# Substitutions in a minibinder against a bacterial HEPN domain protein

The target is a bacterial HEPN domain-containing protein, and the sequence shown may be one domain of it.

Target sequence: MKFDDRYFSKFNFTEEQIDKNFKNALKDLNIAKKDKFLEVKFSYVYTAFIKAGIALLSVYQVKIKSMPGHHFKIIEKIAQILKDDSVLTLGNIMRSKRNLDFYAGGVEVTEKECSEFIKFTEKVFTKIKNIIYG

Starting 68-residue minibinder: DELRERAREIAERARPDASEEAINSIVNTFERYVERRGFGEEDEELALDDFADIVEDFYDEYERRHHQ

This is the structural model for those sequences.
């Protein structure tokens, strides 16, 4: 698996650090599932998804660099590692909705859309968990 | 404050020749986004990471609004 060094750098993660990264992602997913306000639910499901990607990258001893478009690179790698093109499709839909929320002044995530994002993200978490813990 | 200052650094790094007006506008937009999303204080690094990811779109939107 190759990582473009413009976006990624080598970093030695311990098993404890990888576990902490995944648990941090789980915390956000739980907030998304338990909260009642759709904007909060969407914000935390997207954050949980990105954090799960960061946890997955840490298994490969790789850190993402914070720069324009780096979330797209994380999503791309999750899709490649999991061999699941739906990650690329749905991950980028979530990223685009985050972008539109800044500017449109009213692009709302519906309850159905938010539920679908959460269900999708739970499936991604299951796959990543199996890679991290075996 | 610290969050605004760090967001400003991200904006300047993305476009070093951007005008003061453009930088202030996109940093203001970022701050409003953080408030609307309900991020807690411990999420500041993620808010800045999120801003770094989208900052070019902030500049593009600013230019679009000021051409119309």
């Amino acid at each position: 698996m190759k990582f473009d060094d413009r976006y990624f750098s080598k970093f030695n993660f311990t098993e404890e650090q990888i576990d902490k990264n995944f648990k941090n992602a789980l915390k956000d997913l739980n907030i998304a599932k338990k909260d009642k306000f759709l904007e909060v639910k969407f914000s935390y499901v997207y954050t949980a998804f990105i954090k799960a990607g960061i946890a997955l990258l840490s298994v490969y001893q790789v850190k993402i660099k914070s720069m324009p478009g780096h979330h797209f690179k994380i999503i791309e790698k999750i899709a490649q590692i999991l061999k699941d093109d739906s990650v690329l499709t749905l991950g980028n839909i979530m990223r685009s909705k985050r972008n539109l929320d800044f500017y449109a002044g009213g692009v709302e995530v519906t309850e159905k859309e938010c539920s679908e994002f959460i269900k999708f993200t739970e499936k991604v978490f299951t796959k990543i968990k199996n890679i991290i813990y075996g | 404050d610290e969050l605004r200052e760090r967001a400003r650094e991200i904006a300047e790094r993305a476009r070093p020749d951007a005008s003061e007006e453009a930088i202030n506008s996109i940093v203001n937009t970022f701050e409003r986004y953080v408030e609307r999303r309900g991020f807690g204080e411990e999420d500041e690094e993620l808010a800045l990471d999120d801003f770094a990811d989208i900052v070019e779109d902030f500049y593009d939107e600013y230019e679009r609004r000021h051409h119309q």

The site combines a target loop, Ser66 to Gly69, with helices that present His70, His71, charged residues such as Lys51, Arg95, Arg98 and Asp101, and the aromatic rings of Tyr44, Phe102 and Tyr103. The binder meets it with its second and third helices.

All structures and outcomes here are computed rather than measured, with each substitution's effect inferred from a prediction of the interface. Each design is made from and compared with the template, the best design so far.

## D49T and D53L

Binder Asp49 hydrogen-bonds to target Ser66, His70 and His71. Binder Asp53 bonds to the target backbone from Gly69 to His71 and forms salt bridges with Arg95 and Arg98. Replacing both makes predicted affinity fall sharply. No reliable binding arrangement emerges, probably because this polar network is disrupted, and the template stays.

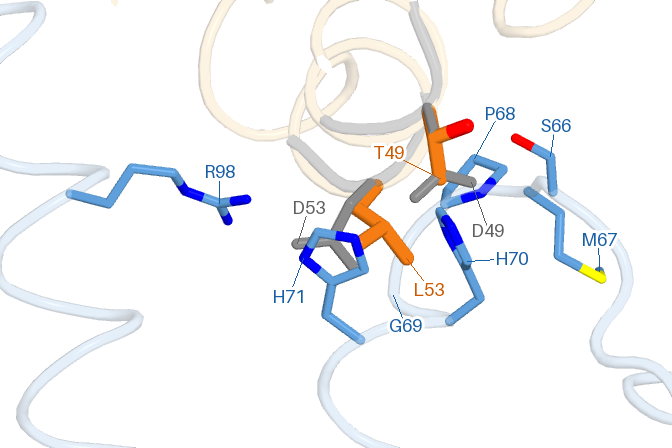
D49T and D53L laid onto the template's pose near target His70, His71 and Arg98, with old side chains gray, new ones orange and target residues blue. Throughout, dashed lines are the polar contacts of just the one model drawn; a bond that most other predictions lack is treated as absent in the text.

## T29L

Binder Thr29 only grazes target Phe102. Leucine is predicted to be neutral and is not kept. It reaches target Tyr103, but that contact brings no evident gain in this template.

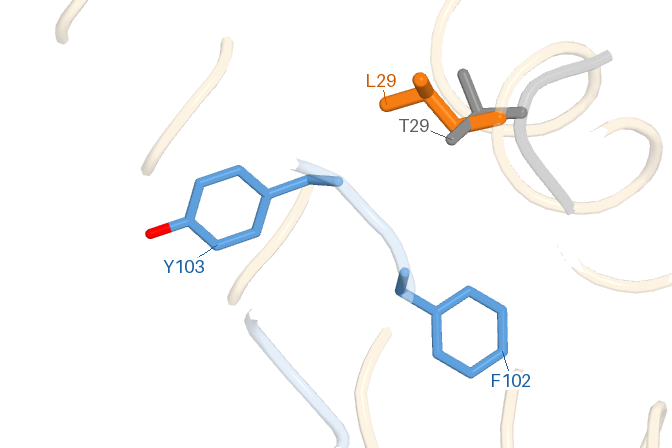
T29L beside target Phe102 and Tyr103.

## D43P and A52V

Binder Asp43 hydrogen-bonds to target Tyr44, while binder Ala52 skims the target's Ser66 to His70 stretch. The modelled interface holds level, leaving the template unchanged. Valine packs against target Met67 and His70, and proline loses the Tyr44 bond. The effects may cancel, or both may be small.

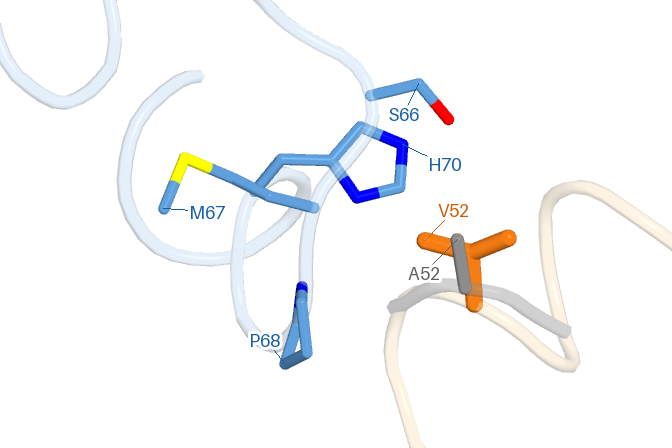
A52V with target Ser66, Met67, Pro68 and His70.

## D49F and A52F

Phenylalanines replace binder Asp49, the partner of both target histidines, and the lightly engaged Ala52. The pair is expected to hurt and is dropped. The binder's placement becomes uncertain, plausibly because the rings crowd the loop and cannot supply aspartate's hydrogen bonds.

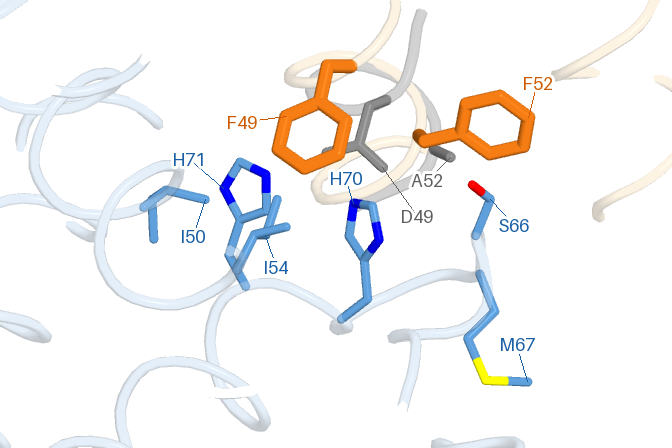
D49F and A52F near target Ser66, Met67, His70 and His71.

## D53Q and F58L

Binder Asp53 pairs with target Arg95 and Arg98, and binder Phe58 rests against target Phe102 and Tyr103. With glutamine and leucine, the modelled interface deteriorates severely. No dependable complex is predicted. Glutamine's extra length and missing charge are likely causes, though this design does not separate the substitutions.

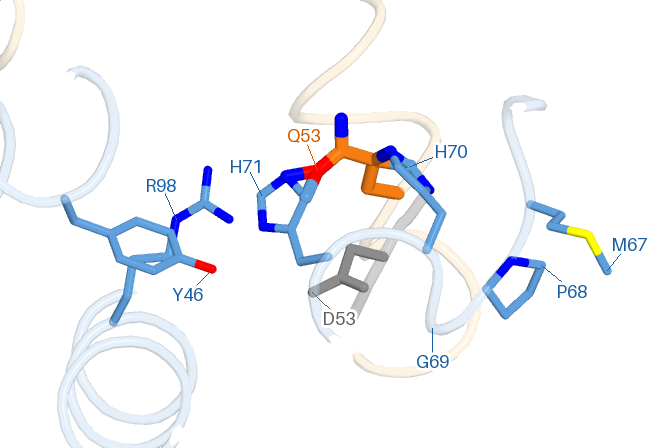
D53Q among target Gly69, His70, His71 and Arg98.

## D43N

Binder Asp43, hydrogen-bonded to target Tyr44, becomes its uncharged amide counterpart. Predicted affinity is essentially unchanged, and the template stands. Asparagine keeps the bond, suggesting that the charge is dispensable here.

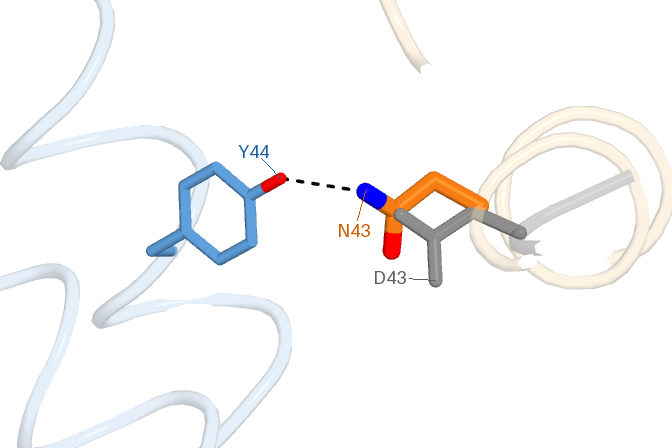
D43N next to target Tyr44.

## D49E and E56Q

Binder Asp49 bonds to target Ser66 and the histidines, while binder Glu56 lies against target Pro68. These conservative substitutions are predicted to be deleterious and are not adopted. The binder cannot be placed with confidence. Glutamate may be too long for the original hydrogen bonds, although E56Q could contribute.

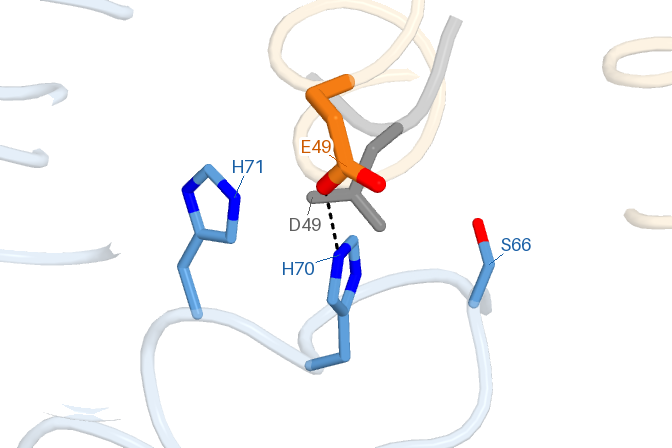
D49E with target Ser66, His70 and His71.

## D53N and F58M

This design removes the charge that binder Asp53 offers the target arginines and the ring that binder Phe58 sets against target Phe102 and Tyr103. Predicted affinity falls steeply, and no trustworthy pose remains. Asparagine nearly matches aspartate in shape, which hints that charge matters, but methionine's share is unknown.

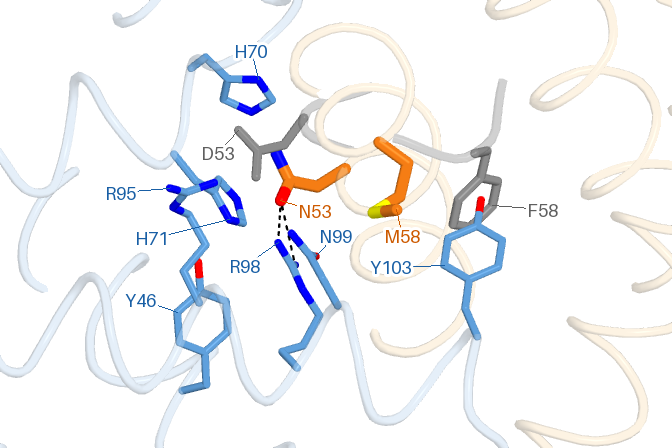
D53N and F58M near target His71, Arg95, Arg98 and Tyr103.

## E56S

Binder Glu56 leans on target Pro68. Shortening it to serine is expected neither to help nor to hurt, so glutamate stays. The proline contact fades, and a salt bridge appears between binder Glu42 and target Lys27. A long side chain seems optional here.

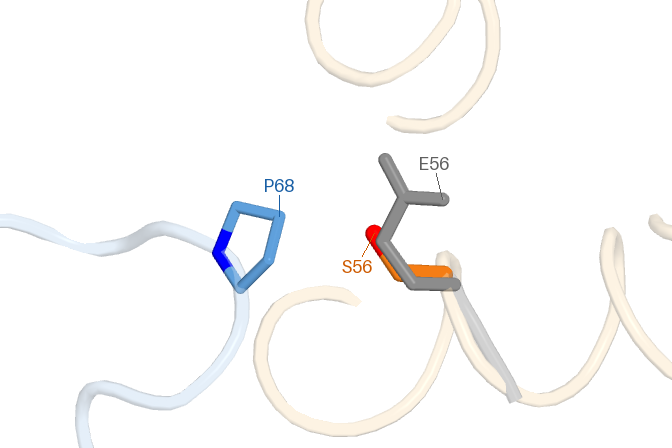
E56S beside target Pro68.

## D53Y

Binder Asp53, which links the target's Gly69 to His71 backbone with Arg95 and Arg98, is replaced on its own. Tyrosine is predicted to be strongly deleterious, leaving no credible binding mode. The loss traces to this position, where a bulky neutral ring probably cannot stand in for a compact carboxylate.

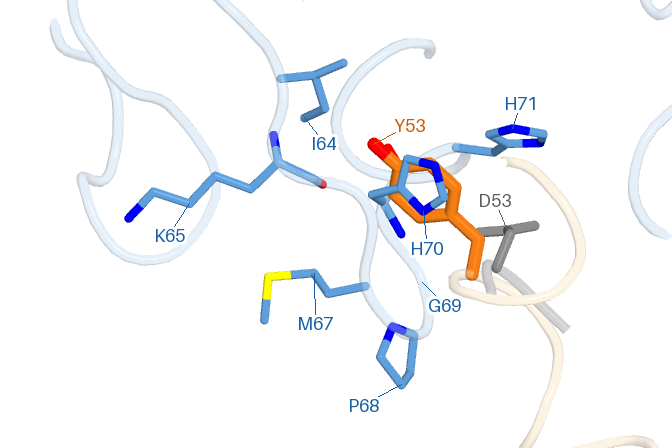
D53Y laid onto the template's pose, with target Met67 through His71.

## D49Y and E56K

Binder Asp49 gives up its bonding group beside the target histidines, and binder Glu56, against target Pro68, reverses charge. The modelled interface deteriorates, and neither substitution is kept. New contacts cannot be read reliably, but the result fits a preference for aspartate at binder position 49.

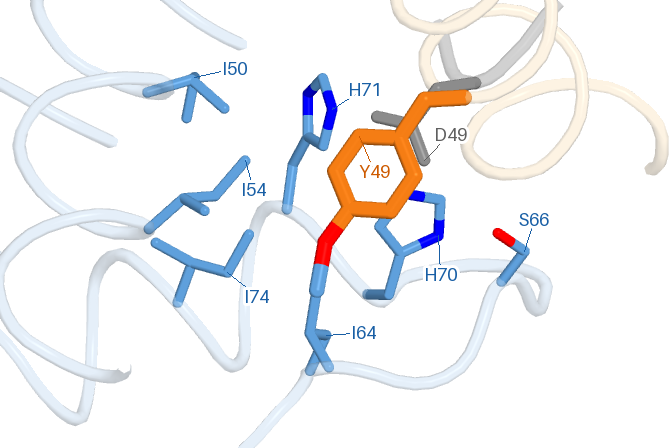
D49Y near target Ser66, His70, His71 and Ile74.

## G38K

Binder Gly38 sits in a loop with no consistent target contact. Lysine leaves predicted affinity about where it was and is not carried forward. It merely brushes target Tyr44, probably too lightly to matter.

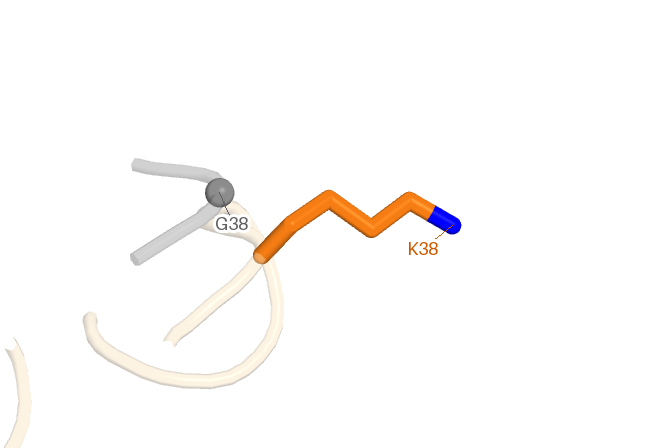
G38K, with no target residue close enough to draw.

## R37E

Binder Arg37, in the second helix, hydrogen-bonds to target Ser43 and forms a salt bridge with Asp101. Reversing its charge is expected to hurt, so arginine remains. Glutamate lies near target Asp101, presumably turning attraction into repulsion.

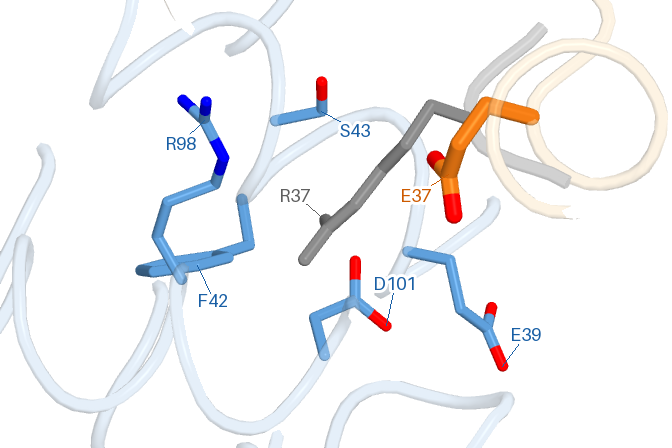
R37E with target Glu39, Ser43 and Asp101.

## L46D and D50M

Binder Leu46 packs against target Thr47 and Lys51, and binder Asp50 forms a salt bridge with target Arg98. The modelled interface improves, and this design becomes the template. Binder Asp46 now pairs with Lys51, despite the nearby negative charge of target Asp28. Binder Met50 nestles against target Tyr46, Arg98 and Phe102, where rings and arginine's hydrocarbon stem may suit a flexible nonpolar chain. Either substitution, or both, could explain the gain.

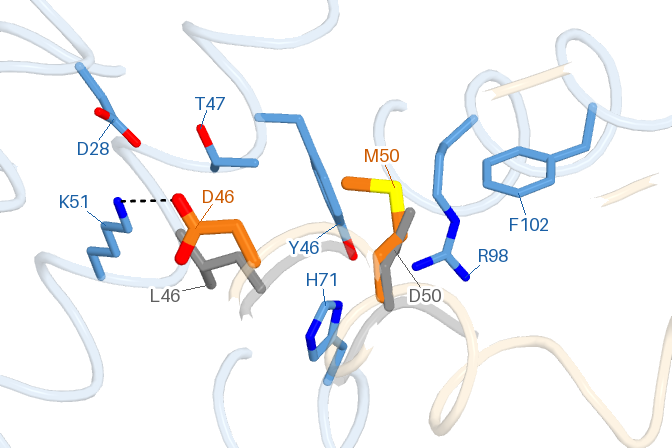
L46D and D50M among target Asp28, Tyr46, Lys51, Arg98 and Phe102.

## T29L and A52V

Binder Thr29 and Ala52 make only glancing contact with target Phe102 and the loop around Pro68, respectively. Predicted affinity rises when both are enlarged, and both substitutions join the template. Leucine meets target Tyr103, while valine covers target Met67, Pro68 and His70. Added nonpolar packing is the likely benefit. Each appeared earlier in a neutral design, so the gain may depend on their pairing or on the changed template.

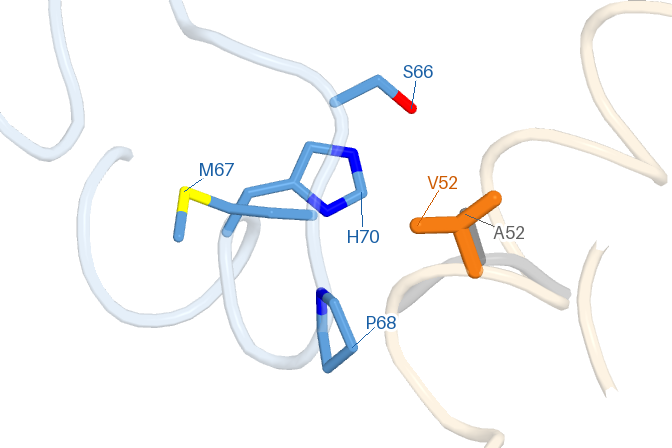
A52V beside target Ser66, Met67, Pro68 and His70.

## F58A

Binder Phe58 lies against target Phe102 and Tyr103. Trimming it to alanine is predicted to be beneficial, and the substitution is carried forward. Alanine hardly reaches either ring, but binder Leu29, Phe30 and Phe51 now gather around Phe102. Removing the bulky group apparently lets other side chains close in.

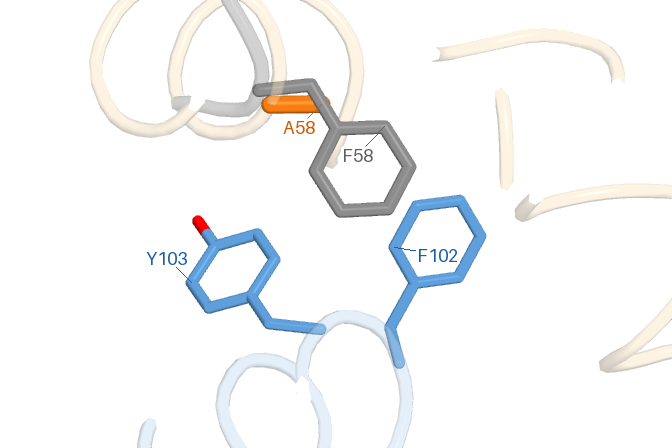
F58A with target Phe102 and Tyr103.

## R36N

Binder Arg36 hydrogen-bonds to the backbone of target Asp101 and Gly105. Asparagine is predicted to be neutral, so the template keeps arginine. The Gly105 bond survives, suggesting that a shorter polar residue can serve.

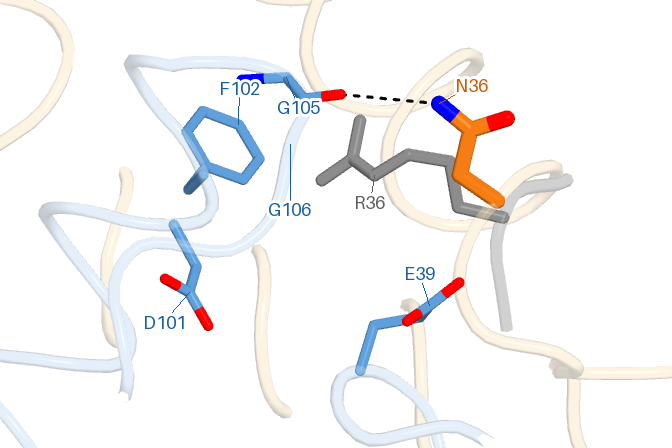
R36N near target Asp101, Gly105 and Gly106.

## R36S and I54Y

Binder Arg36 holds those backbone bonds, and binder Ile54 fits against target Arg98, Asn99 and Phe102. Changing both is expected to hurt greatly, and the template stands. Serine loses steady target contact, while tyrosine retains Asn99 and Phe102. Binder Phe51 leaves target Phe102, and binder Asp53 loses its bond to target His71's side chain. The larger ring may displace its neighbours, though serine could share responsibility.

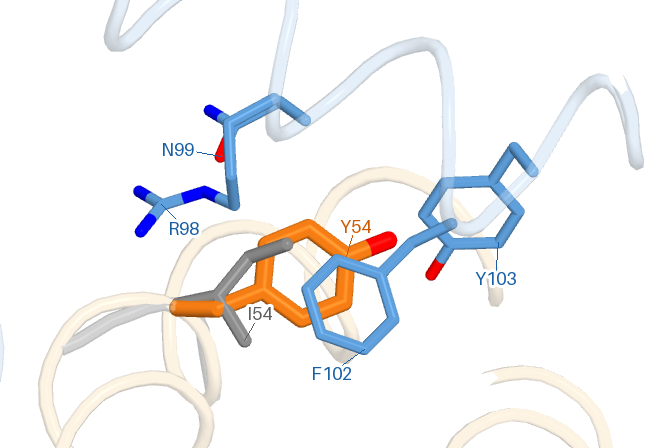
I54Y among target Arg98, Asn99, Phe102 and Tyr103.

## V52G and D53R

Binder Val52 covers target Met67, Pro68 and His70, next to binder Asp53 and its salt bridges. Predicted affinity falls far below the template's, with no well-defined complex. Arginine would probably be repelled by target Arg95 and Arg98, while glycine removes packing and may loosen the helix.

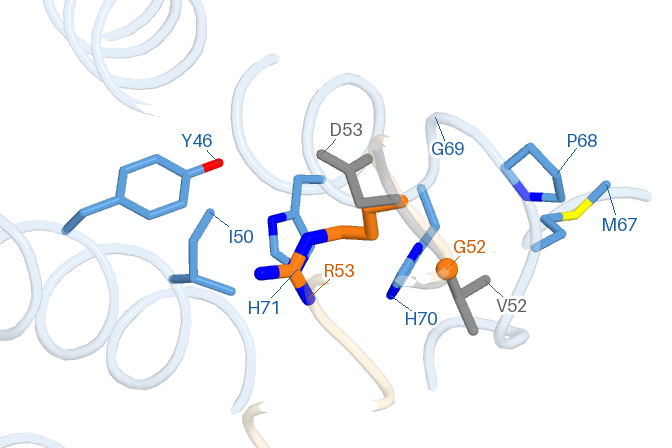
V52G and D53R laid onto the template's pose, with target Met67 through His71.

## L46D, D50M, T29L, A52V and F58A together

The best design carries these five substitutions. Its interface is confidently modelled and greatly improved over the start.

Final sequence: DELRERAREIAERARPDASEEAINSIVNLFERYVERRGFGEEDEEDALDMFVDIVEDAYDEYERRHHQ

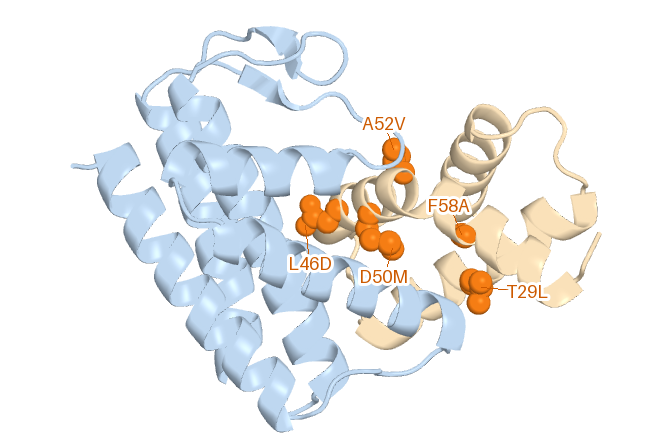
The final complex, with the target pale blue, the binder pale orange and substituted side chains as orange spheres.

Above all, the predictions favor aspartate at binder position 53, joining the target's Gly69 to His71 backbone with Arg95 and Arg98. Every design that replaces it fares far worse. Binder Asp49, bonded to the target histidines, also appears preferred, although it is never changed alone.

Around this polar anchor, the predictions favor moderately sized nonpolar side chains. Binder Val52 covers the target loop, while binder Leu29, Met50 and Ile54 join Phe30, Tyr33 and Phe51 around target Phe102, with a small residue at binder position 58 apparently making room. Binder Asp46 complements target Lys51, though its benefit is inseparable from that of Met50.

Binder positions 36, 38, 43 and 56 each tolerate a polar replacement. The predictions argue against negative charge at binder position 37, near target Asp101, and, less certainly because they come from paired substitutions, against aromatic bulk at 49, 52 and 54.